The target was a DUF1566 domain-containing protein from Sulfurimonadaceae: MKTMLILLFSITLWAGWQRSGESVIDPSGKLQWEDDLAAQSRDSVWRDAKKYCASLDLDGFYDWRLPTRDELHALIDAVHAGEVTVKYSAMNAYWTSEINRKMPINAWAVFWGNGHTFDDDKCDEAHVRCVRDR

The starting design was an 88-residue minibinder: QSLAELLKSPTGRRLYEELRGDIAAMRRRVDEEVRRRRAAGDNDPTSFPRVVYKAWRRLQKEVAERYRAEGRDVVELAEKILEHLFMQ

The predicted pose of the binder on its target:
Amino acid sequence: MKTMLILLFSITLWAGWQRSGESVIDPSGKLQWEDDLAAQSRDSVWRDAKKYCASLDLDGFYDWRLPTRDELHALIDAVHAGEVTVKYSAMNAYWTSEINRKMPINAWAVFWGNGHTFDDDKCDEAHVRCVRDR
Amino acid sequence: QSLAELLKSPTGRRLYEELRGDIAAMRRRVDEEVRRRRAAGDNDPTSFPRVVYKAWRRLQKEVAERYRAEGRDVVELAEKILEHLFMQ
Repeated sequence: MKTMLILLFSITLWAGWQRSGESVIDPSGKLQWEDDLAAQSRDSVWRDAKKYCASLDLDGFYDWRLPTRDELHALIDAVHAGEVTVKYSAMNAYWTSEINRKMPINAWAVFWGNGHTFDDDKCDEAHVRCVRDR
Repeated sequence: QSLAELLKSPTGRRLYEELRGDIAAMRRRVDEEVRRRRAAGDNDPTSFPRVVYKAWRRLQKEVAERYRAEGRDVVELAEKILEHLFMQ
């Protein structure tokens, strides 16, 4: 009895990244990431990237948002470690939800290839990968 | 898709040879700009990734335009080869 319960808990606790439809879900089960063609192809100014995520209808969900820097770094690190495969990505910078408070005309972005963070003018274009809280 | 797989075709080999020069030139321009900024006192770690990213976006656009007349398949192949060269 106790051995079977331990095994069931162990299997549940060992669940890594999971693919669901056109999204991937992180190991905590708390974050769900867009992984459709738009995650590879969409290039938008910052305001339009926010609006895109807010209006995104994907996998039956409507509560998407731009990720934070930390969230995007965690996804990129997991991809580099081989812990998850995304189907759609571009070797470009991806917008975050975070404004540079010291230079508010800029928002923070993360380069997909190496995870480097930089701020860019909100009127420049960058790629978009939305995330939602489950 | 590995670089070796992309280079199996004559078109892929031609694009590789053409794009090697472009990547090298982009890297030299980035190195010069970074050196100039450091000499001027700019040690902000976020400004240097921005220089790289801006140069990379410019090069991607130039390559897409350069090969547009050869068709979408050639542009896509060039983009993939360029990504491999950039990440080396």

The site on the target combined a hydrophobic patch (Met91, Ala93, Trp108, Phe111 and Phe118) with acidic residues, including Asp43, Asp119, Asp120 and Asp124. The binder met it with its third and fourth helices. All structures and effects on binding described here were computed rather than measured. Each candidate was made from, and compared with, the best design so far, called the incumbent.

## Candidate 1: Tyr53Ile + Glu83Gly

Binder Tyr53, in helix 3, lay against target Asn92, Ala93, Phe111 and Phe118, while Glu83, in helix 4, touched target Met91. With these mutations included, the binder was predicted to underperform the incumbent. Ile53 reached only the phenylalanines, Gly83 made no lasting contact, and binder Thr46 left target Trp108. The smaller residues probably covered too little surface.

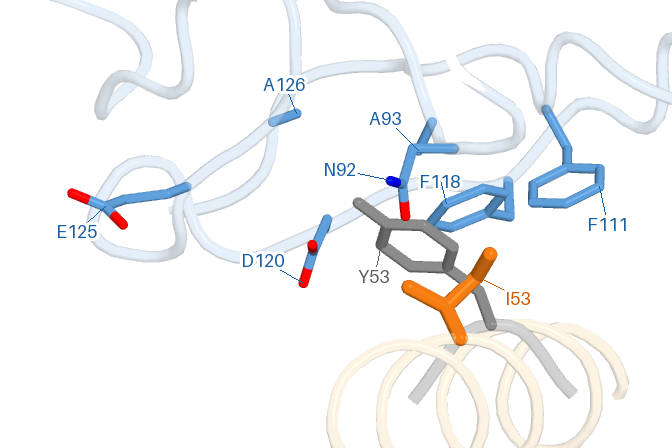
Tyr53Ile, with the old side chain in gray, the new in orange, and target residues including Phe111 and Phe118 in blue. Here and below, any dashes link polar atoms that lie close in one sampled model; the text counts only contacts that most of the models share.

## Candidate 2: Tyr53Val + Lys54Ile

Another replacement of the tyrosine on the hydrophobic patch came with one at binder Lys54, which formed salt bridges to target Asp120 and Asp124. Predicted affinity came out far behind the incumbent's. Val53 lost target Asn92 and Ala93, Ile54 found no stable partner, and binder Arg57 switched from target Asp43 to Asp120. Losing both packing and charge pairing may explain the large drop.

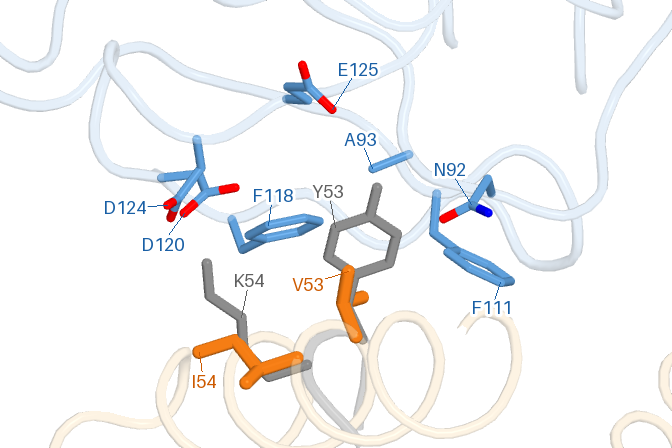
Tyr53Val + Lys54Ile near target Phe111, Phe118, Asp120 and Asp124.

## Candidate 3: Lys54Arg + Glu83Phe

Binder Lys54 had paired with the target's aspartates, and Glu83 had rested on target Met91. Under these mutations, computed affinity went down sharply. Arginine preserved the positive charge, but the binder could not be placed reliably, leaving no contacts to explain the result.

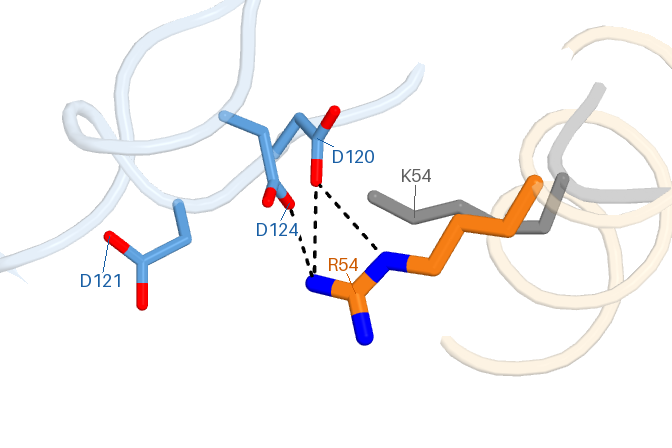
Lys54Arg with target Asp120, Asp121 and Asp124.

## Candidate 4: Thr46Trp + Arg50Lys

In helix 3, Thr46 touched target Trp108, while Arg50 lay on target Phe118 and held Asp119 by a salt bridge and a backbone hydrogen bond. Relative to the incumbent, the pair hardly altered the modelled association. Trp46 added target Thr117 and Phe118, and Lys50 kept the salt bridge without the hydrogen bond. Gain and loss may have cancelled, and neither mutation was kept.

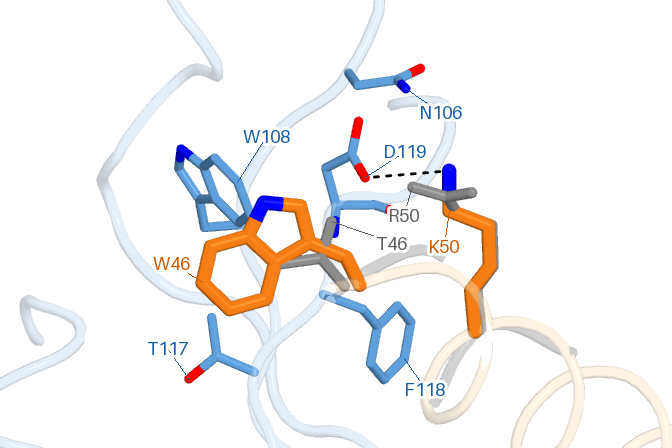
Thr46Trp + Arg50Lys beside target Trp108, Phe118 and Asp119.

## Candidate 5: Lys54Gln + Glu83His

These mutations replaced the binder's link to target Asp120 and Asp124 and a contact with target Met91. Binding was expected to be poorer. His83 still met the methionine, but Gln54 only grazed Asp120, suggesting that a neutral amide was a poor substitute for lysine beside these acids.

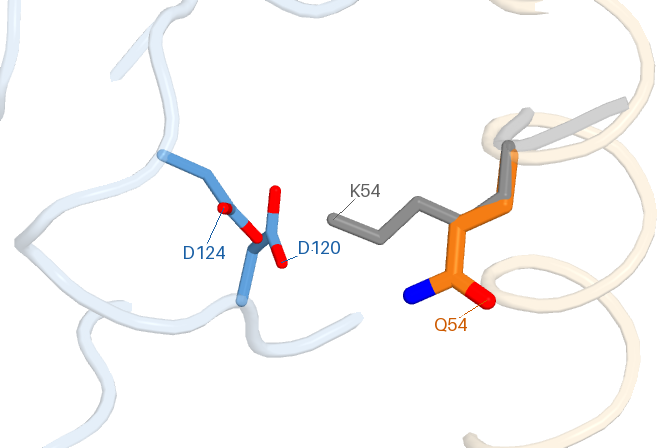
Lys54Gln with target Asp120 and Asp124.

## Candidate 6: Gln60Arg + Glu79Thr

Binder Gln60, in helix 3, brushed target Met91 and Asn92, while Glu79, in helix 4, had no regular partner. After mutation, the binder showed rough parity in predicted affinity with the incumbent, which stayed. Both positions remained peripheral, but salt bridges shifted. Binder Arg57 traded target Asp43 for Asp124, binder Lys61 gained target Glu125, and binder Lys54 lost target Asp120, apparently an even exchange.

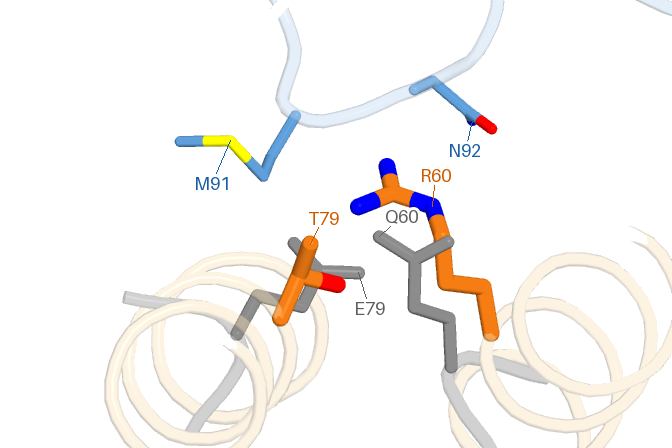
Gln60Arg + Glu79Thr with target Met91 and Asn92.

## Candidate 7: Lys54Met + Met87Gln

Binder Lys54 bridged the target's aspartates, and Met87, in helix 4, covered target Met91 and Gly113. Carrying both mutations, the binder was predicted to fall far short of the incumbent. Met54 held no stable contact, and Gln87 retained only target Met91. Removing charge beside the acids and adding polarity at a hydrophobic contact could both have hurt.

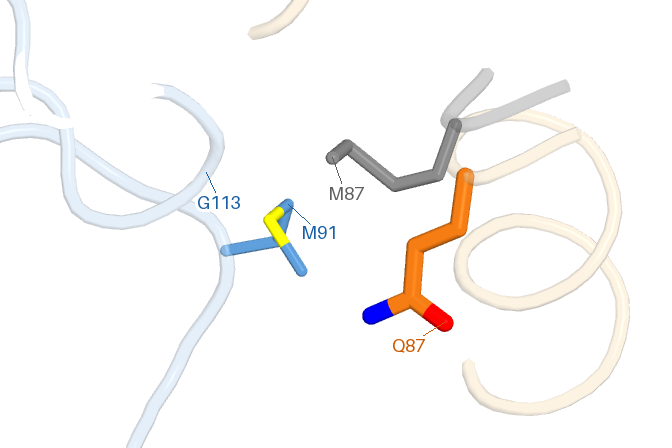
Met87Gln beside target Met91 and Gly113.

## Candidate 8: Lys54Gln + Gln60Asn

Glutamine again replaced the salt-bridging lysine, now with a shorter amide where binder Gln60 skimmed target Met91 and Asn92. Computed affinity came out far behind the incumbent's. No dependable binding arrangement emerged, so the missing charge was only a plausible contributor.

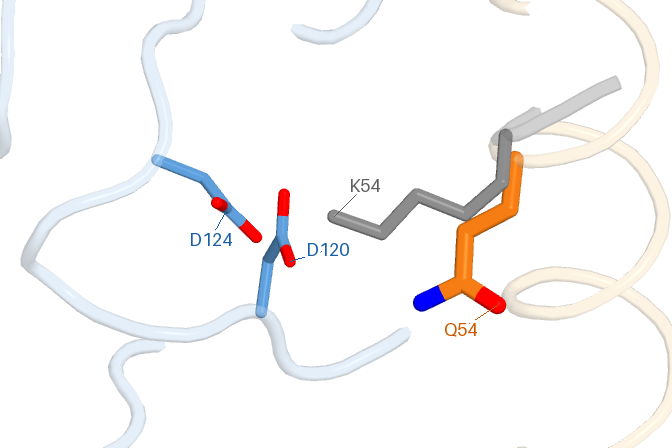
Lys54Gln near target Asp120 and Asp124.

## Candidate 9: Thr46Asp + Phe86Trp

Binder Thr46 sat against target Trp108, and Phe86, in helix 4, against target Phe111. Under this pair, predicted affinity went down. Trp86 kept its partner, but Asp46 made only glancing contact with target Trp108 and Phe118. A carboxylate may have suited that aromatic surface poorly, though the bulkier tryptophan could also have contributed.

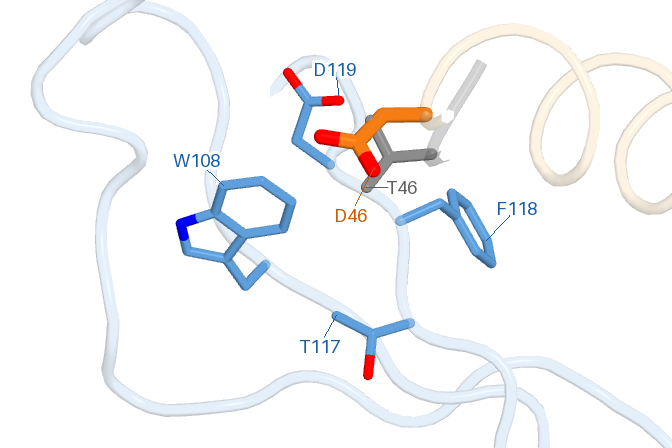
Thr46Asp near target Trp108, Phe118 and Asp119.

## Candidate 10: Pro49Val + Gln60Asn

In helix 3, Pro49 rested on target Phe118, and Gln60 lightly touched target Met91 and Asn92. Relative to the incumbent, the mutations weakened the modelled association. Val49 still met Phe118, while Asn60 lost its faint contacts. Such small differences did not clearly explain the decline.

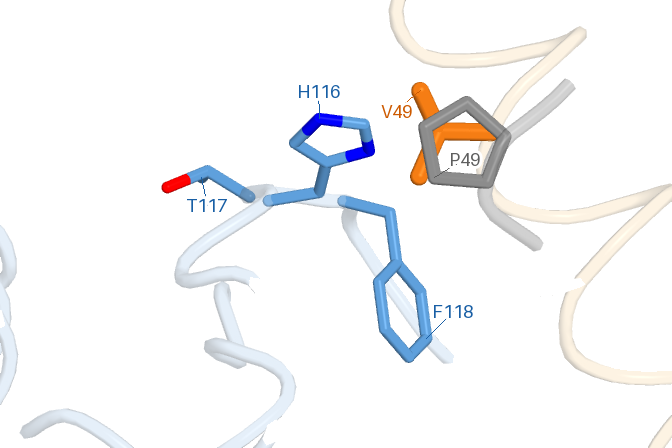
Pro49Val with target His116, Thr117 and Phe118.

## Candidate 11: Arg57Ile + Phe86Ser

Binder Arg57, in helix 3, formed a salt bridge with target Asp43, and binder Phe86 leaned on target Phe111. With both replaced, binding was expected to be much poorer. The binder's placement was uncertain, although isoleucine could not have supplied the charge, nor serine the hydrophobic bulk.

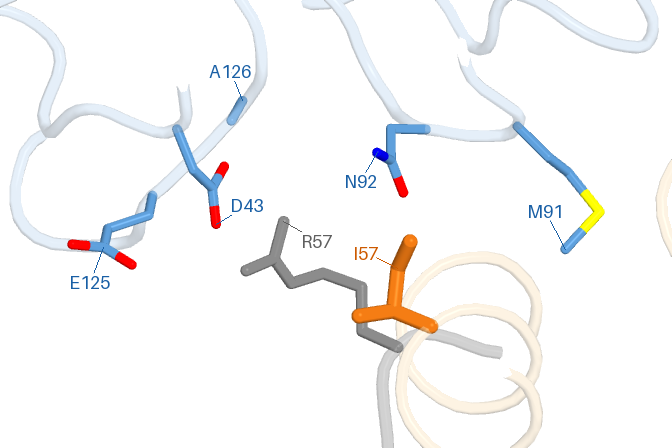
Arg57Ile with target Asp43, Asn92 and Glu125.

## Candidate 12: Lys54Arg + Phe86Trp

The binder's lysine had engaged target Asp120 and Asp124, and its phenylalanine target Phe111. After mutation, the binder showed a loss in predicted affinity. Arg54 bridged only to Asp120. Trp86 added target Met91, but neighbouring binder Met87 lost target Gly113. The larger side chains perhaps fitted less well despite their similar chemistry.

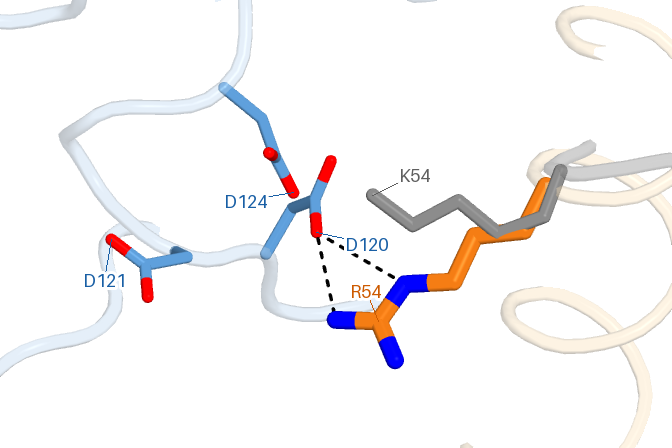
Lys54Arg beside target Asp120, Asp121 and Asp124.

## Candidate 13: Glu83Ser + Phe86Ile

These helix 4 positions touched target Met91 and Phe111, respectively. With both mutations included, the binder was predicted to outbind the incumbent, and it became the new one. Ser83 stayed on Met91, while Ile86 left Phe111 and merely brushed Met91. The contacts did not explain the gain, though less bulk may have let the helix settle better.

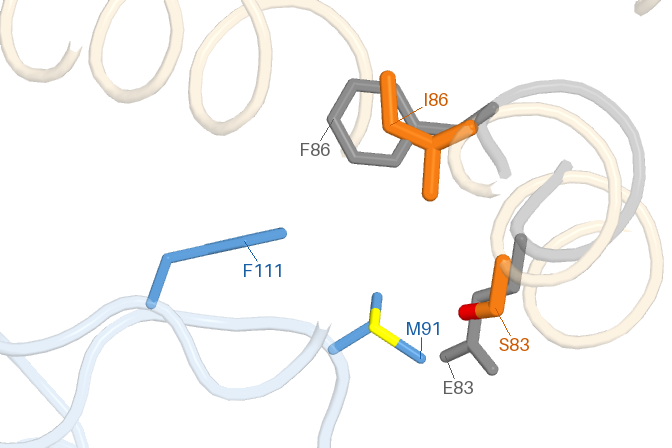
Glu83Ser + Phe86Ile with target Met91 and Phe111.

## Candidate 14: Tyr53Leu + Ser83Gly

Binder Tyr53 still spanned target Asn92, Ala93, Phe111 and Phe118, and the new Ser83 touched target Met91. This variant's computed affinity came out far behind the new incumbent's. Leu53 retained only Ala93 and Phe118, and Gly83 scarcely reached Met91. Binder Thr46, Arg50 and Lys54 also lost contacts, suggesting a disturbance along helix 3.

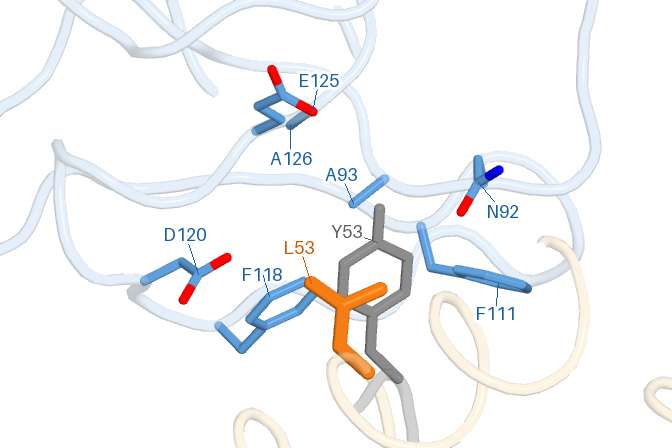
Tyr53Leu among target Asn92, Ala93, Phe111 and Phe118.

## Candidate 15: Tyr53His + Met87Phe

A smaller ring replaced the binder's tyrosine on the hydrophobic patch, and phenylalanine replaced its methionine over target Met91 and Gly113. Predicted affinity went down. Phe87 added target Asn114, but His53 lost target Asn92 and Phe111, and binder Trp56 and Arg57 lost contacts too. Histidine was probably too small to stand in for tyrosine.

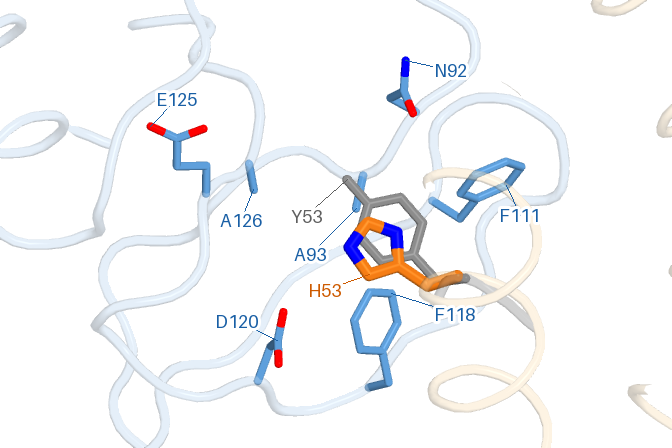
Tyr53His among target Asn92, Ala93, Phe111 and Phe118.

## Candidate 16: Pro49Tyr + Ser83Glu

Binder Pro49 lay on target Phe118, and Ser83, here reverting to glutamate, on target Met91. The pair strengthened the modelled association and was carried forward alongside Ile86. Tyr49 covered target His116 as well as Phe118, Glu83 hydrogen-bonded to the backbone of Met91, and binder Thr46 also reached Phe118. Broader aromatic packing and the hydrogen bond plausibly outweighed contacts lost by binder Trp56 and Arg57.

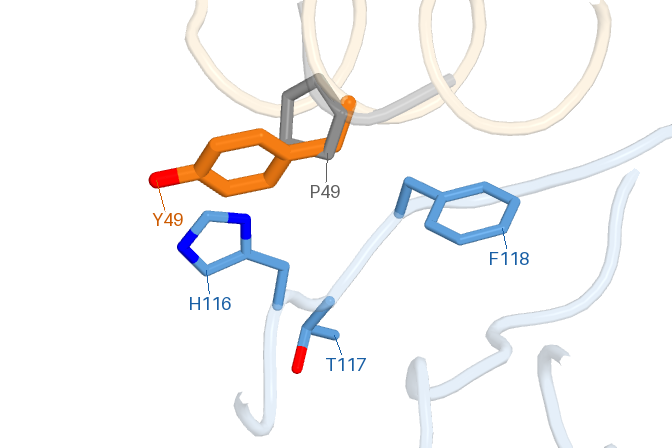
Pro49Tyr with target His116, Thr117 and Phe118.

## Candidate 17: Asp44Ser + Phe48Gly

Neither binder Asp44, in a loop, nor Phe48, in helix 3, consistently touched the target. With these mutations, binding was expected to be comparable, and the incumbent stayed. The replacements also lay outside the interface, which probably explained the indifference.

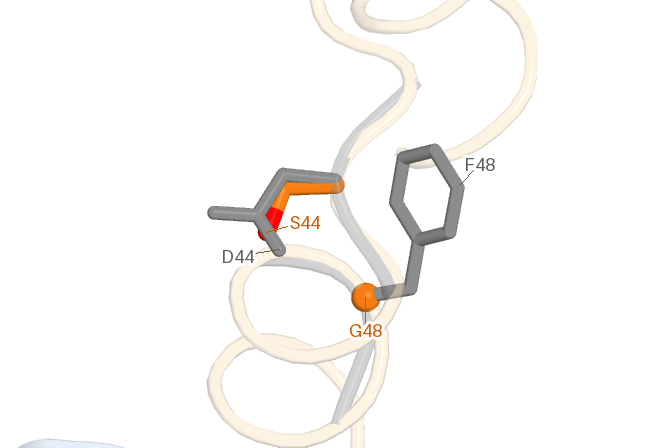
Asp44Ser + Phe48Gly, with no target residue near enough to draw.

## Candidate 18: Tyr49Gly + Glu83Gln

Binder Tyr49 covered target His116 and Phe118, while Glu83 hydrogen-bonded to target Met91. After mutation, the binder showed a large loss in predicted affinity. Gly49 hardly reached either ring, Gln83 kept its packing without the hydrogen bond, and binder Thr46 and Arg50 came off target Phe118. The tyrosine may therefore have supported its neighbours' packing too.

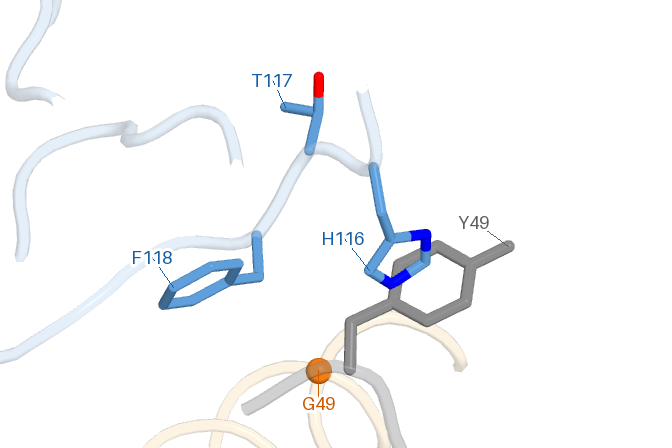
Tyr49Gly with target His116, Thr117 and Phe118.

## The final design and what the target wants

The best design was candidate 16: QSLAELLKSPTGRRLYEELRGDIAAMRRRVDEEVRRRRAAGDNDPTSFYRVVYKAWRRLQKEVAERYRAEGRDVVELAEKILEHLIMQ

It differed from the start only by Pro49Tyr + Phe86Ile, yet was predicted to bind far better, with a confidently modelled interface.

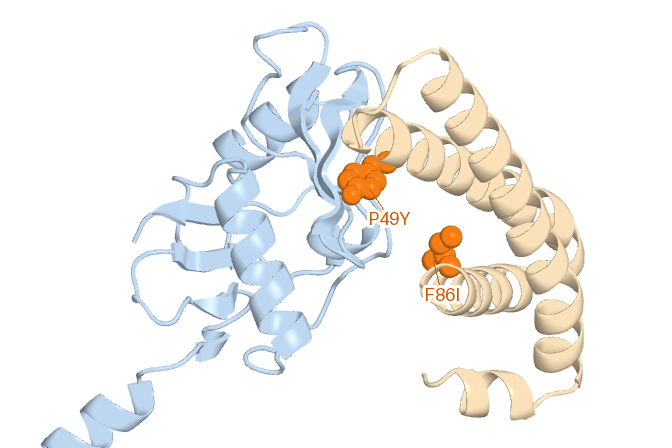
The final complex, with the target in pale blue, the binder in pale orange, and the side chains that differ from the start as orange spheres.

The predictions favor large aromatic residues on binder helix 3: Tyr49 over target His116 and Phe118, and Tyr53 across target Asn92, Ala93, Phe111 and Phe118, with a hydrogen bond to the Ala93 backbone. Around them they favor positive charges, with Arg50 facing target Asp119, Lys54 facing target Asp120 and Asp124, and Arg57 facing target Asp43. Binder Thr46 covers target Trp108, and tryptophan there was tolerated together with lysine at position 50.

At target Met91, the favored design offers backbone hydrogen bonds from Trp56 and Glu83 and hydrophobic packing from Met87, with isoleucine at neighbouring position 86.

Because mutations came in pairs, individual effects remain inferences. Still, the predictions argue against shrinking binder Tyr53, placing glycine at position 49 or 83, using tryptophan or serine at 86, or replacing Lys54, even with arginine.